# Designing a minibinder against an RNA 2',3'-cyclic phosphodiesterase

The target is an RNA 2',3'-cyclic phosphodiesterase from Peptostreptococcaceae.

Target sequence: MRLFIGIYPPKEIIEYIYNIEEYLISKGIIGNYTKKENIHLTLKFLGETEEYKLSDIKKILNNYKKLNIHLKIDKISYFKRNNQAILWIGLSGDIEKLTTNVINLNDDLLKLGFQKETKKFKPHITIARKVKLDNLSLRIINNIQMKGLNFKINEINLIKSTLTKKGPIYETLY

Starting binder: MPLTILEILKKYFDDSTDEEIEKFLEDYFKERGKKYDPDIKLSENEILNIIESYMHYIEQNFIQ

Structure prediction before any mutation:
């Protein structure tokens, strides 16, 4: 089964982010937008994982169930290559505390055979892929004034991903 | 003729170059103790795992 460790924002944050997606869609900005139920922050990609490892992963995650980390919705950013882009929302706030927990999580998971990430942890919430950007679309995106909403993270989750023709389906396992 | 894993990934990620995908595939199989073979036969589950792993790889390499 394919797994990752991630965070679902609170309902009001998910609604705010989804309203941004709807706004961009209403402006004719074409892309593969993240489903409302899939809006999340990924902390660690585990990939293909044998079922017998689940209990040990859950034991590790018990150390991350009372985090008390405060984050803030930051700006919309994008990375464009060729004719497509990825759009995401950046996060600020207790980033150093969150990053320390991700480093500790990587160290704990290495003991189960999960390799550490080689790239710097860059917390973000992806809102769309395969976005067709032109100068008008970029002006629309750059003119969005983010409200700077804050939210608290108490725990992180183990999530199973199943890729379907209609995109990924996420199931919280723990 | 069935599609190669490179051709499958090109269909899913049509903005990726052959060079980008092949670099990922080399690293993907190396991490699993294998050498990348362009004509490797893969199960459907293995193909889906590679697709989602490449999706993660793109995000990690390109998000600031």
């Amino acid at each position: 089964m394919r797994l990752f460790i991630g965070i679902y924002p609170p309902k009001e944050i998910i609604e705010y982010i989804y309203n941004i997606e709807e706004y961009l869609i209403s402006k004719g900005i074409i892309g593969n937008y993240t489903k409302k139920e899939n809006i999340h922050l990924t902390l660690k990609f585990l990939g293909e994982t044998e079922e017998y490892k689940l209990s040990d992963i859950k034991k590790i995650l018990n150390n991350y169930k009372k985090l008390n980390i405060h984050l803030k919705i930051d700006k919309i950013s994008y990375f464009k290559r060729n004719n497509q882009a990825i759009l995401w929302i950046g996060l600020s706030g207790d980033i150093e505390k969150l990053t320390t927990n991700v480093i500790n999580l990587n160290d704990d998971l290495l003991k189960l055979g999960f390799q550490k990430e080689t790239k710097k942890f860059k917390p973000h919430i992806t809102i769309a892929r395969k976005v067709k950007l032109d100068n008008l679309s970029l002006r629309i995106i750059n003119n969005i004034q983010m409200k700077g909403l804050n939210f608290k993270i108490n725990e992180i989750n183990l999530i199973k991903s199943t890729l379907t023709k209609k995109g990924p389906i996420y199931e919280t396992l723990y | 003729m069935p599609l190669t894993i490179l051709e499958i990934l090109k269909k899913y990620f049509d903005d990726s170059t052959d060079e980008e995908i092949e670099k990922f595939l080399e690293d993907y199989f190396k991490e699993r103790g294998k050498k990348y073979d362009p004509d490797i036969k893969l199960s459907e589950n293995e193909i889906l795992n590679i697709i989602e792993s490449y999706m993660h790889y793109i995000e990690q390499n390109f998000i600031q």

Every structure and change in binding described here comes from computation, not experiment.

## Helix 3 and its neighbors

Round 1 tests Y12V + D14T + Q60W, and predicted binding is about the same as for the starting design. On binder helix 3, Gln60 only grazes the target's Lys119, whereas tryptophan lies against target Lys119, Phe121 and His124. Binder positions 12 and 14 keep their hydrogen bonds, but the neighboring Asp15 loses its salt bridge to target Arg81, which may offset the new packing. The starting design remains the current lead.

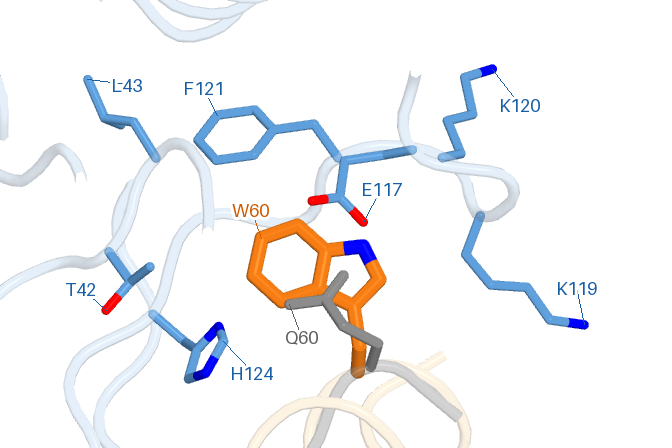
Q60W with target residues including Lys119, Phe121 and His124; in close-ups the old side chain is gray, the new one orange and the target's residues blue. Only one of the repeated predictions is pictured each time, with dashes for its possible hydrogen bonds; the discussion ignores those that don't recur across predictions.

In round 2, K11E + E59D ranks level with the current lead and is set aside. Binder Lys11 has little contact to lose. The shorter aspartate at binder position 59 gives up a hydrogen bond to target Thr126 but keeps the salt bridge to Arg129, suggesting that charge matters more here than reach.

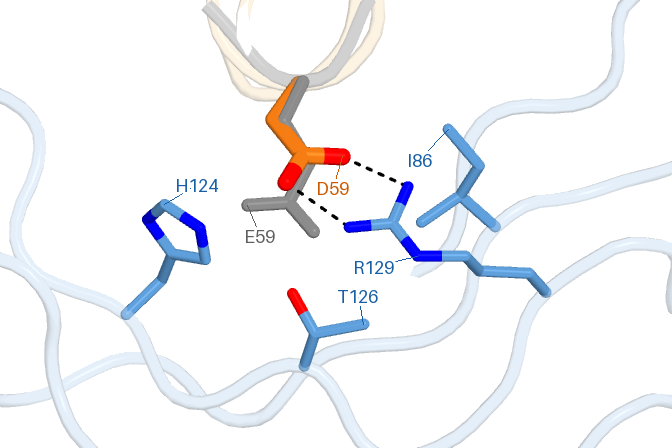
E59D with target Ile86, His124, Thr126 and Arg129.

F29L + M55N, in round 3, leaves predicted binding essentially unchanged. Binder position 29, on helix 2, makes no lasting contact with either side chain. At position 55, asparagine replaces methionine's packing against target Arg129 with a hydrogen bond, apparently an even trade. Neither mutation is kept.

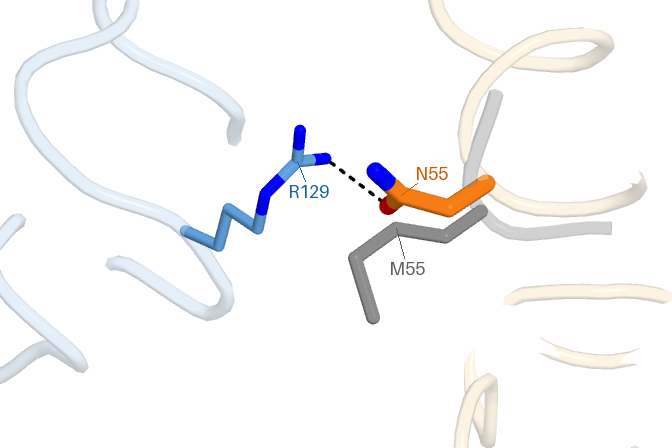
M55N beside target Arg129.

Round 4 brings E31I + N45Q, which ranks about the same and is not adopted. Binder Ile31, like the glutamate before it, only brushes target Gln115. Binder Gln45 gains a hydrogen bond to target Arg2, though asparagine makes that bond too in round 3.

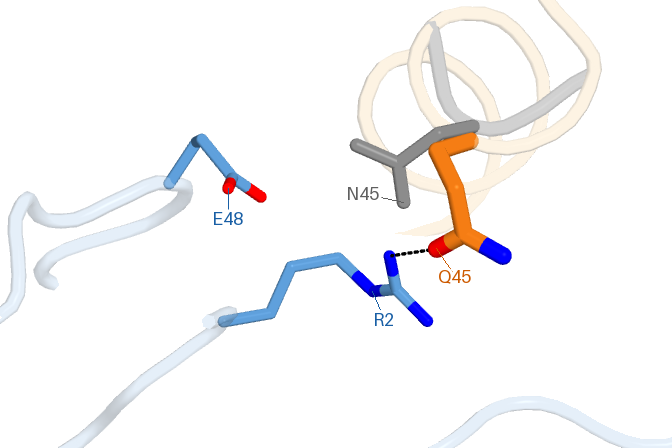
N45Q with target Arg2 and Glu48.

## The target surfaces around Arg81 and Arg2

With E31Y + E44Q + F62Y, the round 5 design is expected to be a stronger binder and becomes the current lead. Binder Tyr31 turns a glancing contact into packing on target Gln115 and hydrogen bonds to the backbone of Gly113 and Gln115. Binder Tyr62 preserves phenylalanine's packing on target Phe79 and Arg81, reaches Ile86 and adds a hydrogen bond to Arg81. Position 44 stays clear of the target. Both tyrosines pair a flat ring with a polar tip and are plausible contributors, but neither is tested alone.

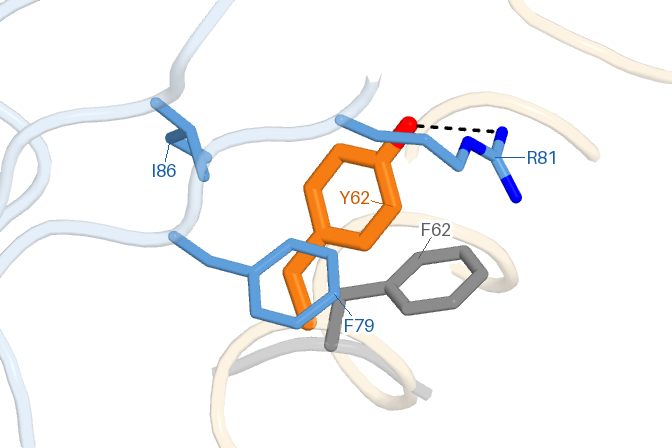
F62Y with target Phe79, Arg81 and Ile86.

Round 6 tries E52M + N61S, and predicted binding is far weaker. The complex cannot be modelled reliably, so only the old contacts offer clues. Binder Glu52 forms a salt bridge with target Arg2 and a hydrogen bond with Ser161, and methionine has no carboxylate to maintain them. Serine may also be too short for binder Asn61's hydrogen bond to target Lys119. The pair is discarded.

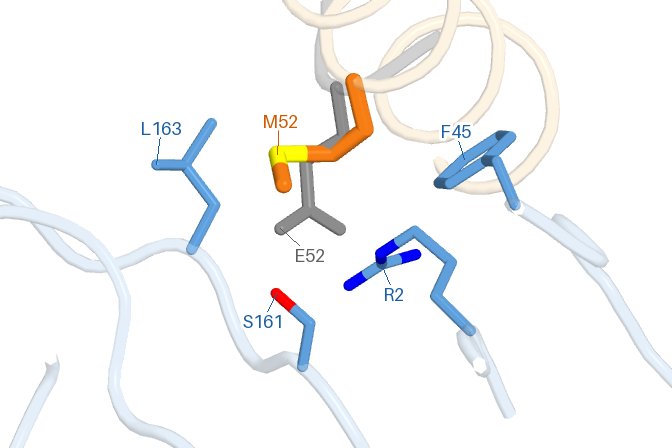
E52M with target Arg2, Phe45, Ser161 and Leu163.

N49Q + S53N + Y62N ranks far worse in round 7 and is dropped, with no dependable binding geometry. In the current lead, binder Asn49 rests against target Arg2 and Glu48, and Ser53 against Phe45, so larger residues might crowd these sites. Asparagine at position 62 also removes the ring that covers target Phe79, Arg81 and Ile86. Any of the three could be responsible.

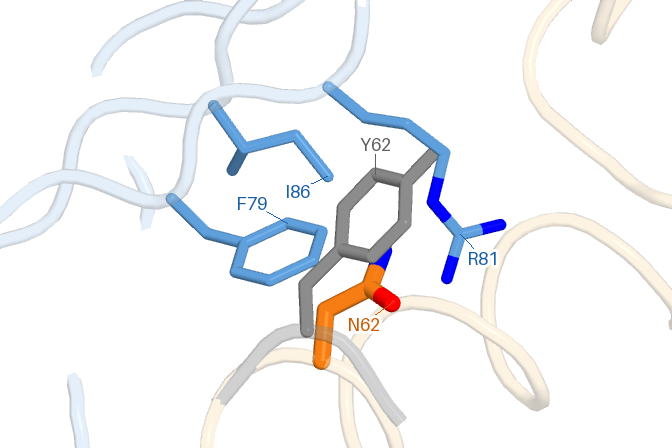
Y62N with target Phe79, Arg81 and Ile86.

## The loop at position 15 and the middle of helix 3

For D15A + M55Q, in round 8, predicted binding holds steady and the current lead stays. Alanine in the binder's loop gives up Asp15's salt bridge to target Arg81 and its other side-chain contacts, leaving a backbone hydrogen bond to Asn82. That salt bridge therefore looks dispensable. Binder Gln55 lies against target Arg129 as methionine does.

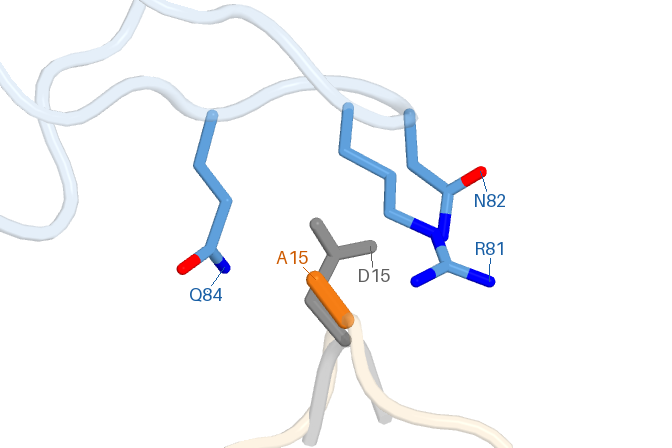
D15A with target Arg81, Asn82 and Gln84.

Round 9 combines D15A + E59D, and predicted binding is stronger, so both are carried forward. Binder Ala15 makes backbone hydrogen bonds to target Arg81 and Asn82 and packs against Gln84, while binder Ser16 picks up a hydrogen bond to Arg81. Binder Asp59 keeps the salt bridge to target Arg129 but loses touch with Ile86 and Thr126. The loop may settle better with alanine, yet each mutation has already appeared in a neutral pair, so neither earns the credit alone.

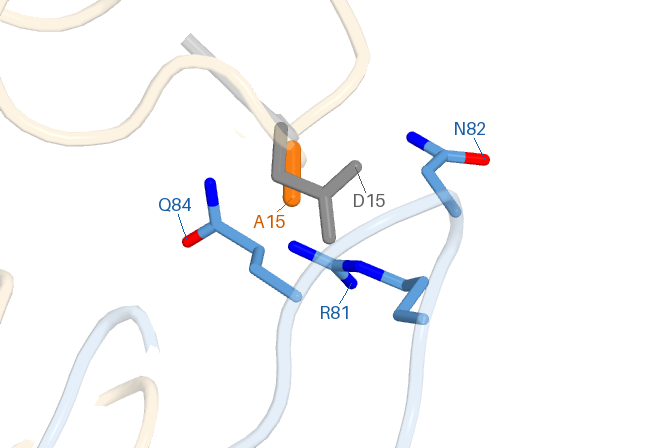
D15A shown with Arg81, Asn82 and Gln84 of the target.

In round 10, L48D + M55Q ranks better and becomes the current lead. The mutated helix 3 positions keep their target partners, Leu163 for position 48 and Arg129 for position 55. Nearby, binder Asn49 exchanges a bond to the target's backbone for hydrogen bonds to the side chains of Arg2 and Glu48, while binder Asn61 loses its bond to target Lys119. A polar residue at 48 may suit the charged surroundings, but the contacts do not clearly explain the gain.

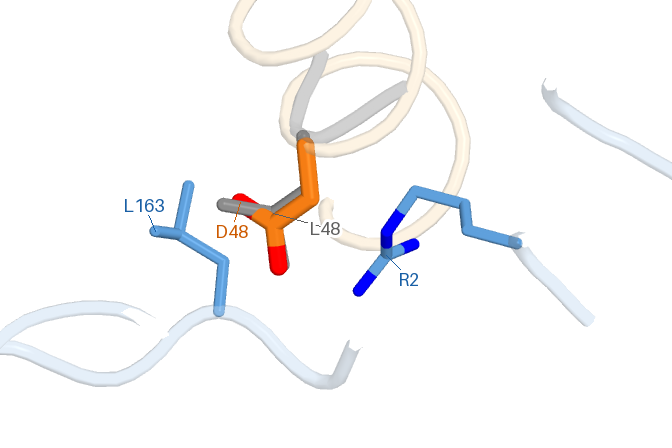
L48D with target Arg2 and Leu163.

The round 11 design, A15Y + I51F + H56K, is expected to be a much weaker binder and is rejected. No reliable complex emerges. Aromatic rings may be too bulky where binder Ala15 meets target Asn82 and Ile51 meets Leu163. Lysine, meanwhile, lacks the ring with which binder His56 packs on target Phe45 and hydrogen bonds to Glu117. These effects cannot be separated.

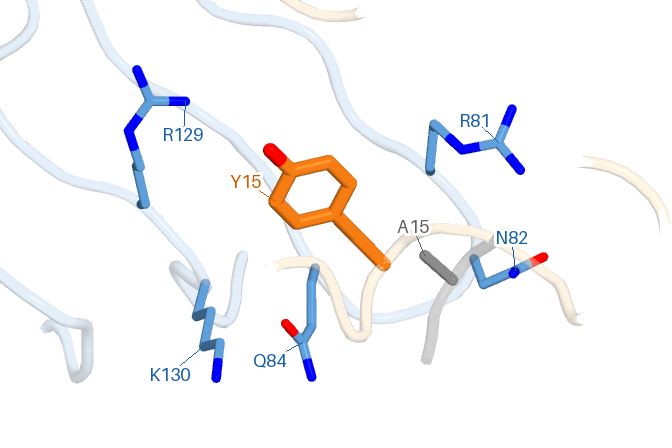
A15Y with target Arg81, Asn82, Gln84, Arg129 and Lys130.

## The binder's C-terminal end

Y62V + Q64M gives weaker predicted binding in round 12 and is not kept. Binder Val62 still touches target Phe79 but loses tyrosine's packing and hydrogen bond with Arg81. Binder Ser16 also lets go of Arg81, and Ile63 of target Ile86. Position 64 only skims target Trp88 and Lys122 with either side chain, making the missing ring the likelier cause.

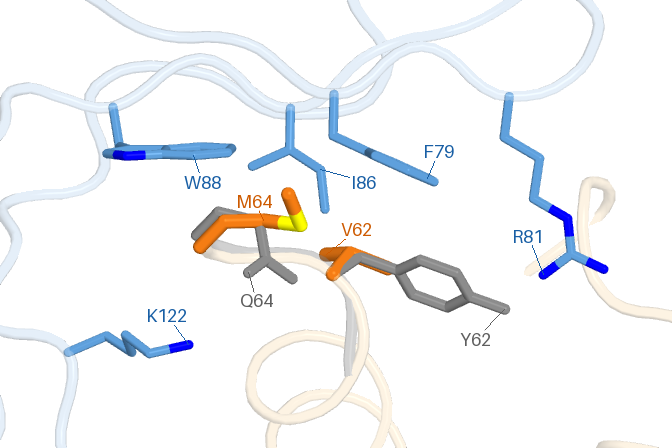
Y62V and Q64M with target Phe79, Arg81, Ile86, Trp88 and Lys122.

## Around the target's Leu163, Lys130 and Arg81

Round 13 introduces Y12W + E52R, which ranks worse and is discarded. Trp12, on binder helix 1, retains the backbone hydrogen bond to target Lys130 and adds packing on Leu163. Binder Arg52 reaches target Phe45, Pro168 and Tyr170, but forfeits glutamate's salt bridge to Arg2 and hydrogen bond to Ser161. Placing a positive charge beside Arg2 probably costs more than the wider contact returns, even though binder Asp48 now pairs with that arginine.

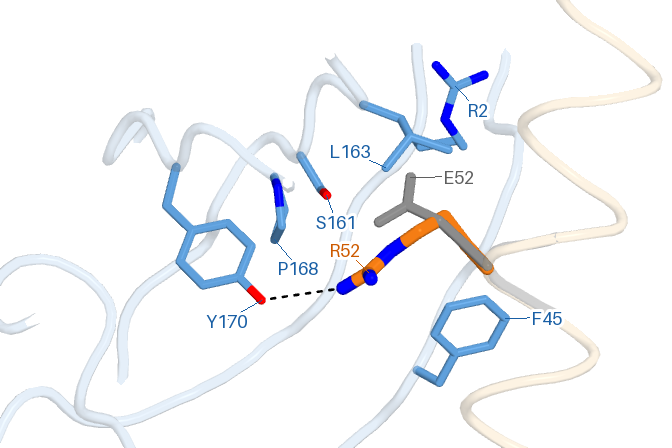
E52R with target Arg2, Phe45, Ser161, Leu163, Pro168 and Tyr170.

With Y12W + D48S in round 14, predicted binding matches the current lead, which is retained. Binder Trp12 makes the same contacts as in round 13, pointing to E52R as the source of that loss. Binder Ser48 touches target Leu163 just as aspartate does, so a negative charge seems unnecessary there.

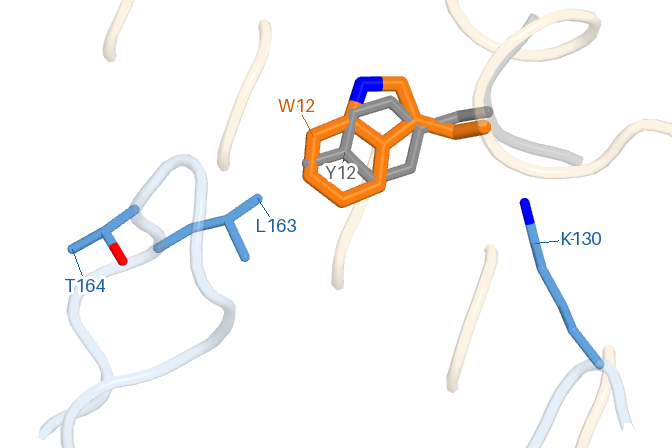
Y12W with target Lys130, Leu163 and Thr164.

Y12R + S43T + D48N ranks no differently in round 15 and is passed over. Binder position 12 bonds to target Lys130 through its backbone, which may be why it accepts such varied side chains. Loop position 43 remains away from the target, and binder Asn48 preserves the contact with target Leu163.

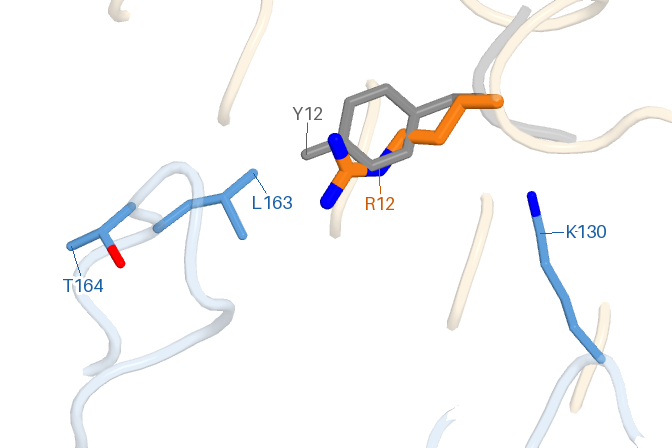
Y12R with target Lys130, Leu163 and Thr164.

In round 16, E20L + Q55P makes predicted binding far weaker, yields no trustworthy complex and is rejected. Leucine on binder helix 2 cannot form Glu20's salt bridge to target Arg81. Proline, lacking a backbone NH, is likely to distort helix 3 where Gln55 meets target Arg129. Either change could account for the drop.

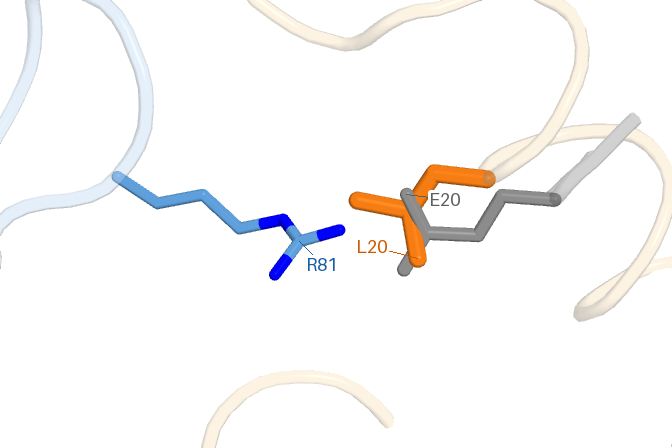
E20L beside target Arg81.

## What the target asks of a binder

The best design is the one from round 10. It carries D15A + E31Y + E44Q + L48D + M55Q + E59D + F62Y, ranks far better than the start and has a confidently predicted interface.

Final binder: MPLTILEILKKYFDASTDEEIEKFLEDYFKYRGKKYDPDIKLSQNEIDNIIESYQHYIDQNYIQ

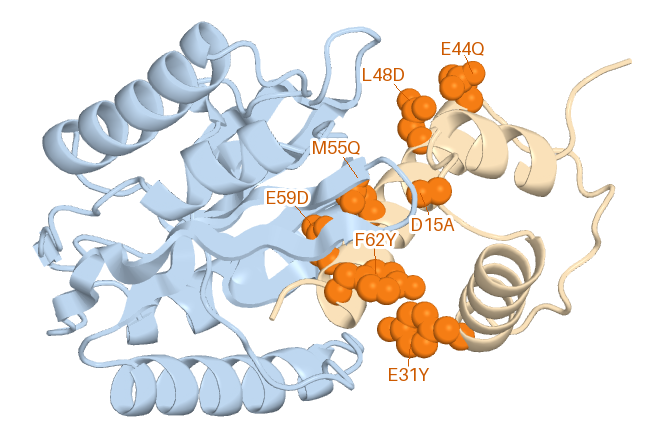
The whole final complex, with the target pale blue, the binder pale orange and side chains that differ from the start as orange spheres.

The predictions favor a binder whose helix 3 meets the target's arginines with acidic side chains: Glu52 at Arg2 and Asp59 at Arg129, supported from helix 2 by Glu20 at Arg81. They also favor an aromatic ring at binder position 62, with tyrosine covering target Phe79 and bonding to Arg81. Binder Tyr31, facing target Gly113 and Gln115, and a small residue at loop position 15 both accompany gains, though always with other mutations.

Binder Asn49, Ile51, Ser53 and His56 fit against target Arg2, Leu163 and Phe45, and Ile63 against Trp88 and His124; these are most safely left alone. Binder position 12 is permissive, 48 accepts small polar residues, and 55 takes methionine, asparagine or glutamine.

The modelled losses argue most clearly against replacing Glu52 or removing the ring at 62. More tentatively, they warn against added bulk at 15, 49, 51 and 53, loss of the acid at 20, and proline within helix 3.